# Mutating a minibinder against the 3'-5' exonuclease DinG

The target is the 3'-5' exonuclease DinG from Enterobacteriaceae.

Target sequence: MARQAYDWLSLAPLFLDTETTGLDNTAEALEIGLTDAAGQVVFETRLKPTVAIGAQAAAVHGISEQALCGAPSWTDVARQLRHAIGDRPVIIFNARFDIRILKQTAAAHSDPADWLEELMR

Starting binder sequence: RSPKRQIKSRFIAAWSDILAAKSKREAAEAAERFERSVAGLIPNEDIKEAVEKQLELMEEAIDLYPN

Folding the sequences together gives this model.
Amino acid sequence: MARQAYDWLSLAPLFLDTETTGLDNTAEALEIGLTDAAGQVVFETRLKPTVAIGAQAAAVHGISEQALCGAPSWTDVARQLRHAIGDRPVIIFNARFDIRILKQTAAAHSDPADWLEELMR
Amino acid sequence: RSPKRQIKSRFIAAWSDILAAKSKREAAEAAERFERSVAGLIPNEDIKEAVEKQLELMEEAIDLYPN
Repeated sequence: MARQAYDWLSLAPLFLDTETTGLDNTAEALEIGLTDAAGQVVFETRLKPTVAIGAQAAAVHGISEQALCGAPSWTDVARQLRHAIGDRPVIIFNARFDIRILKQTAAAHSDPADWLEELMR
Repeated sequence: RSPKRQIKSRFIAAWSDILAAKSKREAAEAAERFERSVAGLIPNEDIKEAVEKQLELMEEAIDLYPN
């Protein structure tokens, strides 16, 4: 634990967040973003969820199901996300929530996505 | 925008300051500024828990600095 901060100083962390279809145990990510410490977007993508977008979620983020019509699949997004992260540390404001949502999204595509566990802090 | 986004913006700024700090005291001051800046913005228990966990992580990072 203590040595991780020295690694972070040398490797420049990324900050991950999501927008979702909802908050429950069926919810999926519909947008994933990576930002650097300067506030610049390093990676951003939308995903086509397998479940409907809840009305309260839509009210918060404003993303319609129609806006996601051509969005990539989790399989392509997962690979792109891992590549964008590379070896850089990832800091997540609410890691318990965002990682759970990403795992639920992966499970909807039959992907165990075990690498997501490494992002938990 | 939303309170959650305001807190997230300040969260990123705080970590940027901690990682750029040149002393333990400077890093600690950055974490204290973050705590003060979000104290009135926390909308619910989920966000409060997230802030508390982040403060714990910041303290761990601060402890790695030599005096």

Every structure and effect described here comes from computational prediction of the interface, not from measurement.

## Round 1: Lys4→Glu

Lys4→Glu is predicted to improve binding, and the variant becomes the current lead. Neither side chain at this helix 1 position keeps a consistent contact with the target, so the contacts do not explain why reversing the charge helps.

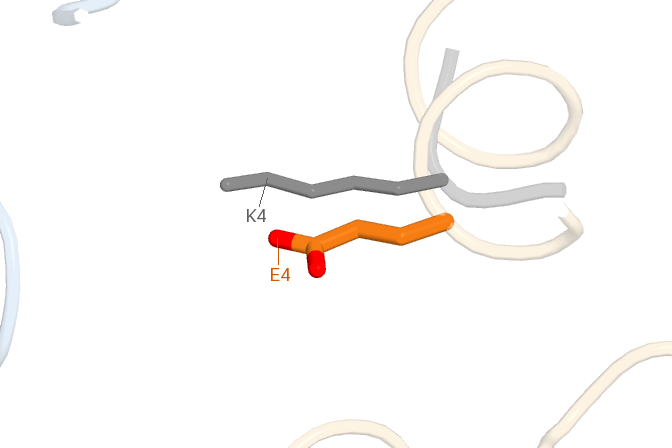
Lys4→Glu, with the old side chain gray and the new one orange; target residues, blue in close-ups, are too distant to appear here. Each close-up shows one of several predicted models, with close polar atoms joined by dashes; the text follows the consensus of the predictions, so the two can differ.

## Round 2: Phe34→Trp/Asp46→Glu/Leu64→Gln

Phe34→Trp/Asp46→Glu/Leu64→Gln is predicted to be advantageous, and all three mutations are carried forward. Two previously unengaged positions now reach the target: Trp34 in helix 2 rests against target Phe93, and the longer Glu46 in helix 3 hydrogen-bonds to target Asn94.

Further along helix 3, Leu64 touches target Ala5 and Leu9, whereas Gln64 lies along target Asp7, Trp8 and Leu9 and hydrogen-bonds to the backbone of Tyr6 and Trp8. An amide suits a loop with available backbone groups, though any of the mutations could supply the gain.

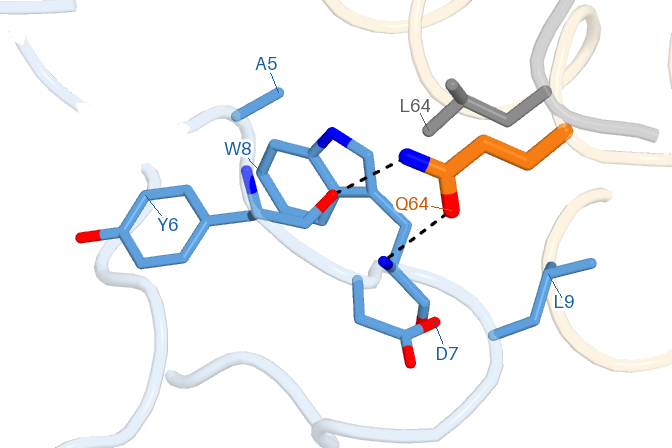
Leu64→Gln beside target residues Ala5 through Leu9.

## Round 3: Lys53→Arg

Lys53→Arg is predicted to be tolerated without benefit, so the current lead stays. In helix 3, Lys53 has no lasting partner, while arginine hydrogen-bonds to target Asn94 and lies against target Arg96. Repulsion between the two arginines may cancel the value of the new bond.

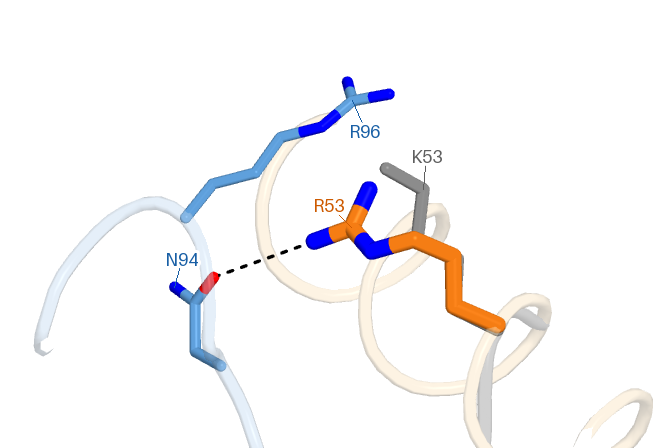
Lys53→Arg with target Asn94 and Arg96.

## Round 4: Trp15→Phe/Gln54→Met

The Trp15→Phe/Gln54→Met variant is expected to be a much weaker binder and is set aside. In helix 1, phenylalanine keeps the tryptophan's contacts with target Trp8, Phe15 and Ile91 and adds Pro13. In helix 3, methionine touches target Ile91 and Phe93 but cannot reproduce glutamine's hydrogen bonds to the backbone of Ile92 and Phe93. Binder Phe11 and Ile12 also lose packing. The smaller ring, the missing bonds or both could be responsible.

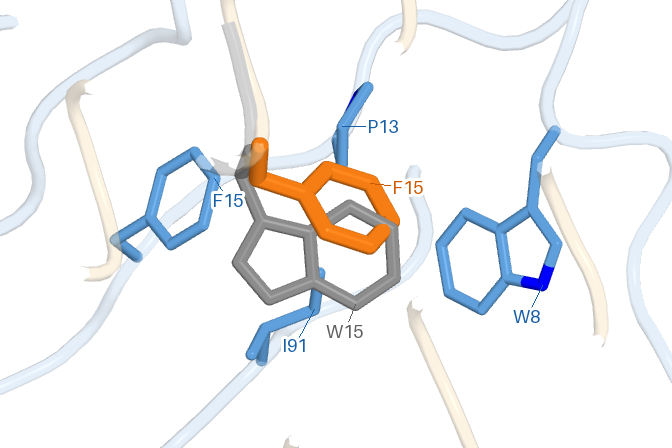
Trp15→Phe among target Trp8, Pro13, Phe15 and Ile91.

## Round 5: Arg1→Met/Ser16→Gly

Arg1→Met/Ser16→Gly is expected to help, and both mutations join the current lead. Binder position 1 makes no stable contact in either form. In helix 1, Ser16 touches target Ala37 and hydrogen-bonds to its backbone, while glycine only grazes it. Contact is lost, which leaves the gain unexplained.

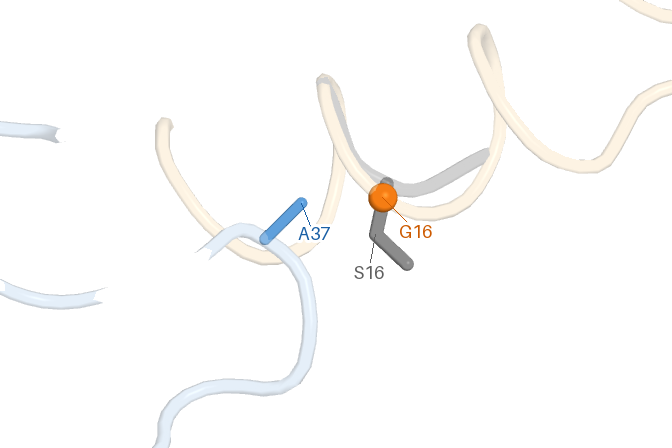
Ser16→Gly next to target Ala37.

## Round 6: Ile12→Tyr/Glu49→Trp/Gln54→Ile

With Ile12→Tyr/Glu49→Trp/Gln54→Ile, predicted binding is about unchanged, and the current lead is retained. The binder shifts on the target. Tyr12 keeps target Phe15 and Ala37 but trades Thr35 for Ala38 and Gly39. In helix 3, Trp49 gives up a salt bridge to target Arg96, and Ile54 meets target Ile91 and Phe93 without glutamine's backbone hydrogen bonds. New packing in the shifted arrangement may offset the lost polar contacts.

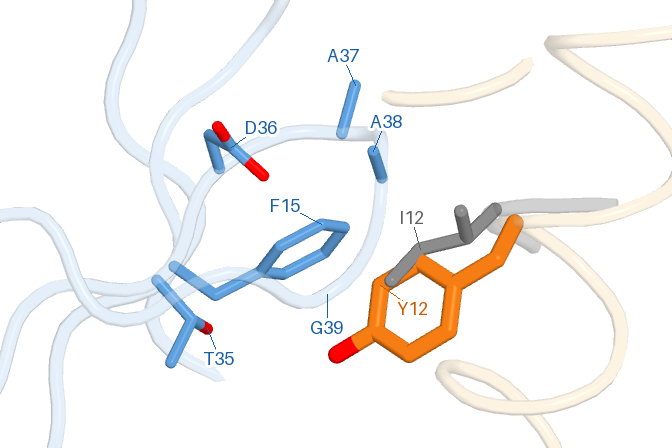
Ile12→Tyr, with the old binder overlaid on the new pose, near target Phe15 and Thr35 through Gly39.

## Round 7: Lys8→Trp/Trp15→Glu

Lys8→Trp/Trp15→Glu is predicted to be severely damaging and is dropped. The variant cannot be placed reliably on the target, so only the old helix 1 contacts offer clues. Lys8 forms a salt bridge with target Asp17, which tryptophan cannot do. Trp15 sits among target Trp8, Phe15 and Ile91, a nonpolar setting probably ill suited to a carboxylate.

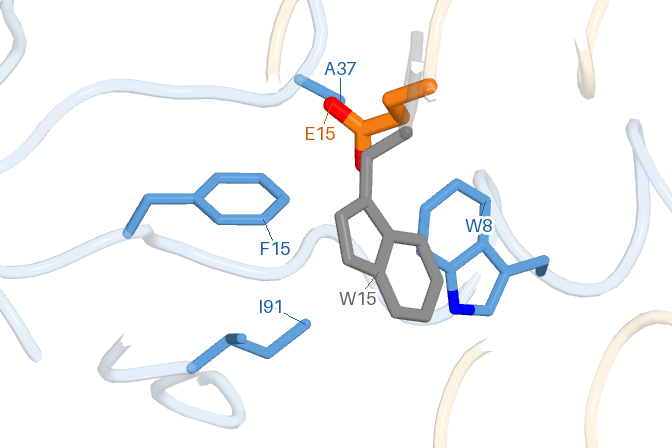
Trp15→Glu with target Trp8, Phe15, Ala37 and Ile91.

## Round 8: Leu57→Arg

Leu57→Arg is expected neither to help nor to hurt, and is not adopted. This helix 3 position loses its packing against target Trp8 and Ile91 and brings a positive charge near target Arg121. Binder Glu60 also lets go of target Trp8. New contacts from binder Leu19 and Gln64, to target Leu9 and Ala5 respectively, may compensate.

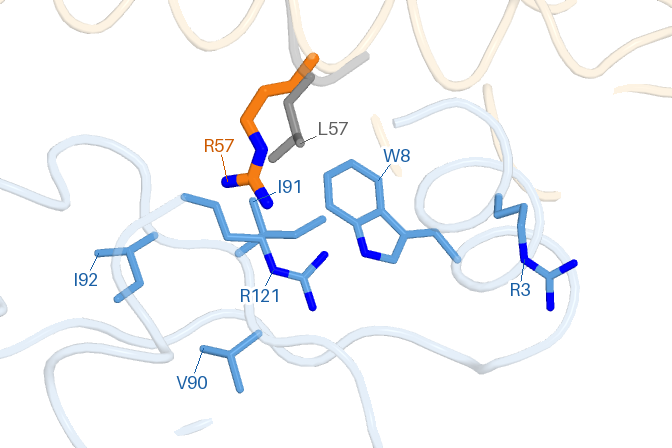
Leu57→Arg near target Trp8, Ile91 and Arg121.

## Round 9: Ile47→Val/Glu60→Arg

Ile47→Val/Glu60→Arg, both in helix 3, is predicted to weaken binding, and the current lead stands. Valine still touches target Phe93. Glu60 lies against target Ala5 and Trp8 and hydrogen-bonds to the latter, whereas arginine finds no regular partner. Binder Gln64 also loses its backbone hydrogen bonds. A looser hold on this target loop is a plausible cause, although the smaller valine may contribute.

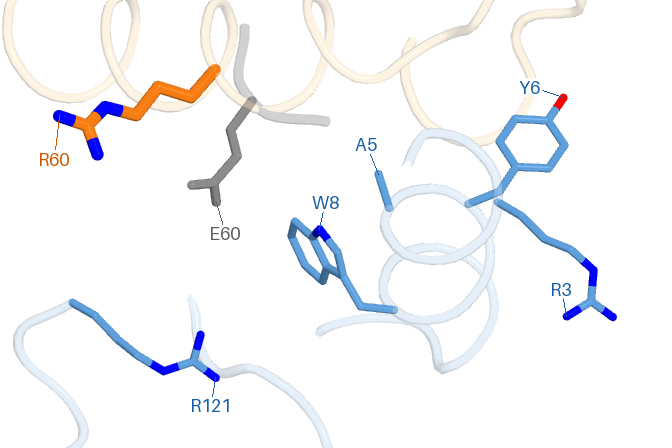
Glu60→Arg with target Arg3, Ala5, Tyr6, Trp8 and Arg121.

## Round 10: Trp34→Met/Ile47→Thr/Gln64→Tyr

Trp34→Met/Ile47→Thr/Gln64→Tyr is predicted to impair binding greatly and is discarded. Met34 loses the tryptophan's contact with target Phe93, and Thr47 puts a polar side chain against that ring. Tyr64 rests on target Ala5 and Tyr6 without glutamine's backbone hydrogen bonds. Two parts of the interface change at once, so their shares of the loss cannot be separated.

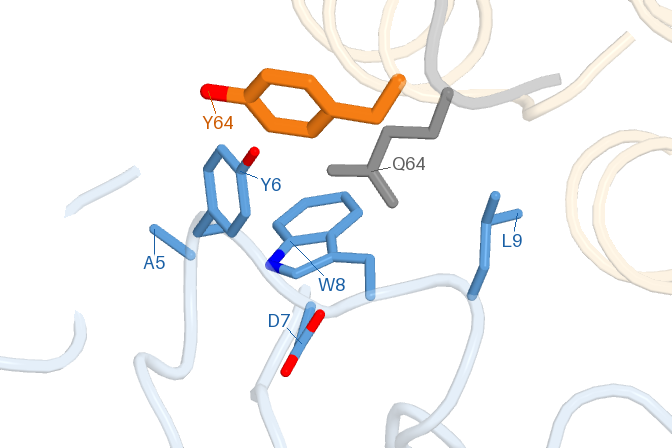
Gln64→Tyr alongside target Ala5 through Leu9.

## Round 11: Val51→Ile/Leu57→Asn/Tyr65→Arg

Val51→Ile/Leu57→Asn/Tyr65→Arg is predicted to be tolerated, but does not displace the current lead. In helix 3, Ile51 preserves valine's nonpolar contact with target Phe93, while Asn57 leaves target Trp8 and Ile91. In the binder's terminal loop, position 65 switches from target Leu9 to Tyr6. Together with round 8, this suggests that the packing of Leu57 is dispensable.

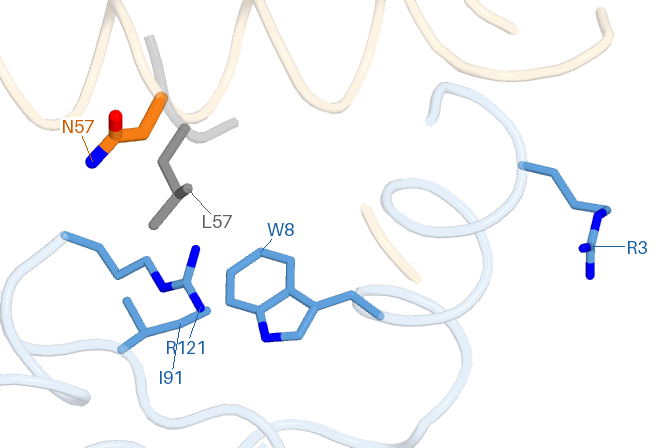
Leu57→Asn with target Arg3, Trp8, Ile91 and Arg121.

## Round 12: Ile12→Glu

Ile12→Glu is expected to hurt, so isoleucine stays. Isoleucine covers target Phe15, Thr35 and Ala37, of which glutamate keeps only Phe15, and binder Leu57 loses target Ile91. Reduced packing and the cost of drawing a charge out of water onto this largely nonpolar patch probably explain the decline.

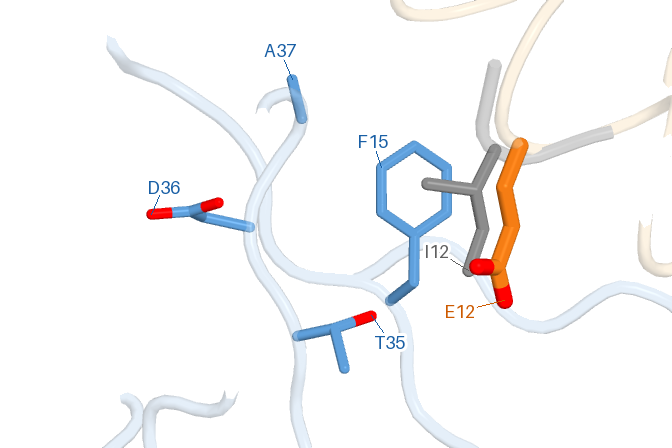
Ile12→Glu facing target Phe15, Thr35, Asp36 and Ala37.

## Round 13: Leu19→Lys/Ile47→Val/Tyr65→Trp

A far weaker binder is expected from Leu19→Lys/Ile47→Val/Tyr65→Trp, and none of these mutations is kept. In helix 1, Lys19 exchanges leucine's packing against target Trp8 and Pro13 for a hydrogen bond to the backbone of target Leu9. Val47 and Trp65 retain their target partners, Phe93 and Leu9, but binder Leu57 and Glu60 lose interactions with target Trp8. Uncovering that ring from several sides may be costly, though no mutation is isolated here.

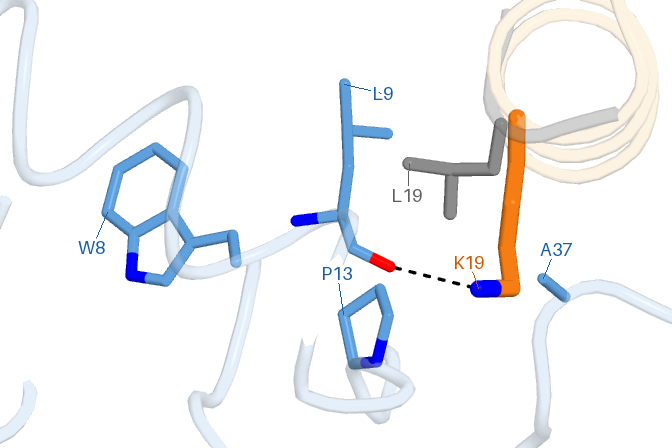
Leu19→Lys near target Trp8, Leu9, Pro13 and Ala37.

## Round 14: Phe11→Tyr/Ile12→Trp/Leu57→Phe

Phe11→Tyr/Ile12→Trp/Leu57→Phe is predicted to weaken binding sharply and is rejected. In helix 1, Tyr11 keeps target Phe15, Ile91 and Phe93 and adds a hydrogen bond to the Phe93 backbone. Trp12 trades target Thr35 and Ala37 for Gly39, and Phe57 trades target Ile91 for Tyr6 and Met120. These contacts do not account for so large a loss, although three bulkier side chains might crowd the interface.

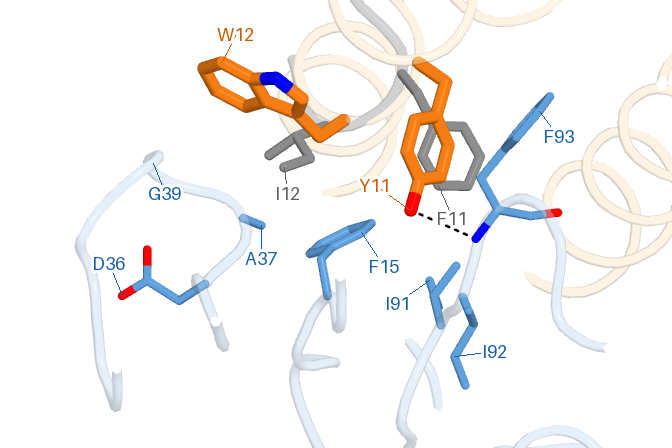
Phe11→Tyr/Ile12→Trp with target residues including Phe15, Ala37, Gly39, Ile91 and Phe93.

## Round 15: Val51→Asn

On its own, Val51→Asn is predicted to be highly damaging, and valine is retained. Val51 sits against target Phe93, while the variant yields no trustworthy bound arrangement. Asparagine is similar in size but polar. Since isoleucine is accommodated in round 11, this position appears to need a hydrophobic side chain, whether for the contact or for the binder's own fold.

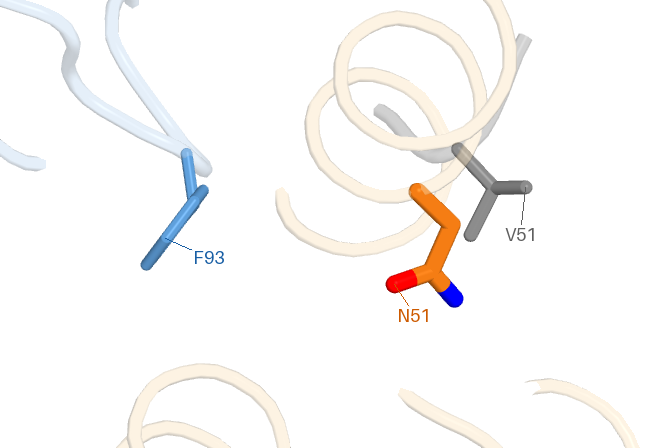
Val51→Asn beside target Phe93.

## Round 16: Trp15→Met/Ile47→Tyr/Gln64→Val

Trp15→Met/Ile47→Tyr/Gln64→Val is predicted to impair binding and is not carried forward. Met15 keeps target Phe15 but loses Trp8 and Ile91, while Tyr47 still meets target Phe93. Val64 touches target Ala5, Tyr6 and Leu9, but its side chain cannot hydrogen-bond to their backbone. The result fits a preference for binder Trp15 and Gln64 without proving either.

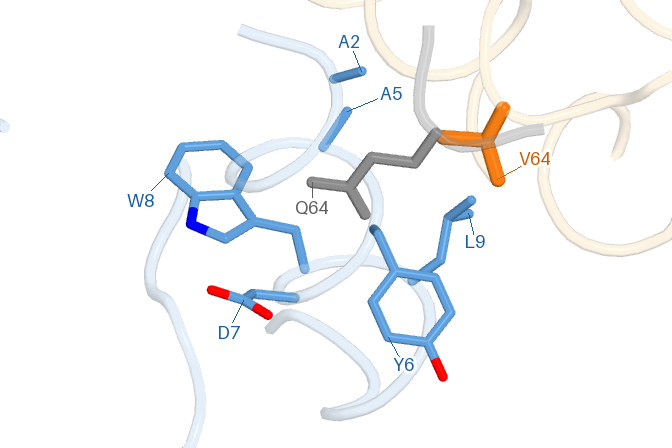
Gln64→Val with target Ala2 and Ala5 through Leu9.

## The final design

The best design is the lead from round 5, which carries Arg1→Met/Lys4→Glu/Ser16→Gly/Phe34→Trp/Asp46→Glu/Leu64→Gln. It is expected to be a much stronger binder than the starting design, and its interface is predicted with confidence.

Final binder sequence: MSPERQIKSRFIAAWGDILAAKSKREAAEAAERWERSVAGLIPNEEIKEAVEKQLELMEEAIDQYPN

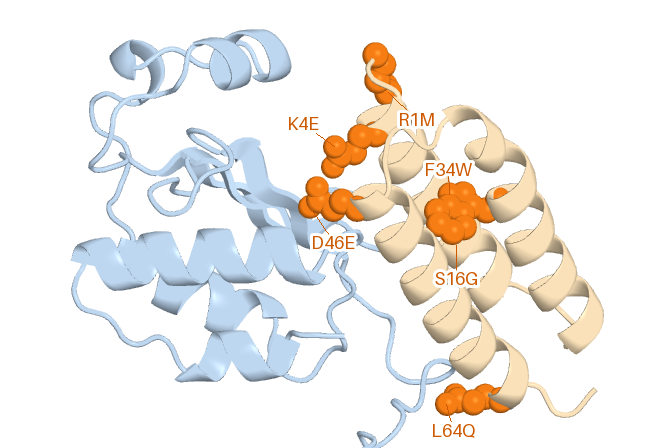
The final complex, with the target pale blue, the binder pale orange and side chains that differ from the start as orange spheres.

## What this target wants from a binder

The predictions favor hydrophobic cover over two adjoining target patches. Target Phe93 is surrounded by binder Ile7, Phe11, Trp34, Ile47, Ala50 and Val51, with the clearest evidence at position 51, where valine or isoleucine fits. The patch formed by target Trp8, Pro13, Phe15 and Ile91 is met by binder Phe11, Ile12, Trp15 and Leu19. Here the predictions favor an uncharged, hydrophobic residue at 12 and, judging only from combined mutations, tryptophan at 15 and leucine at 19.

Polar side chains complete the modelled interface. Binder Gln54 and Gln64 hydrogen-bond to target loop backbone, although one shifted variant manages without Gln54. Binder Glu46 and Glu60 bond to target Asn94 and Trp8, and binder Arg5, Lys8 and Glu49 pair with target Glu19, Asp17 and Arg96, respectively. Binder positions 53 and 57 have room for variation.

The predictions argue most directly against asparagine at binder position 51 and glutamate at 12. They also disfavor the combinations that replace Trp15 or Gln64, put a positive charge at 19 or 60, or enlarge 11, 12 and 57 together.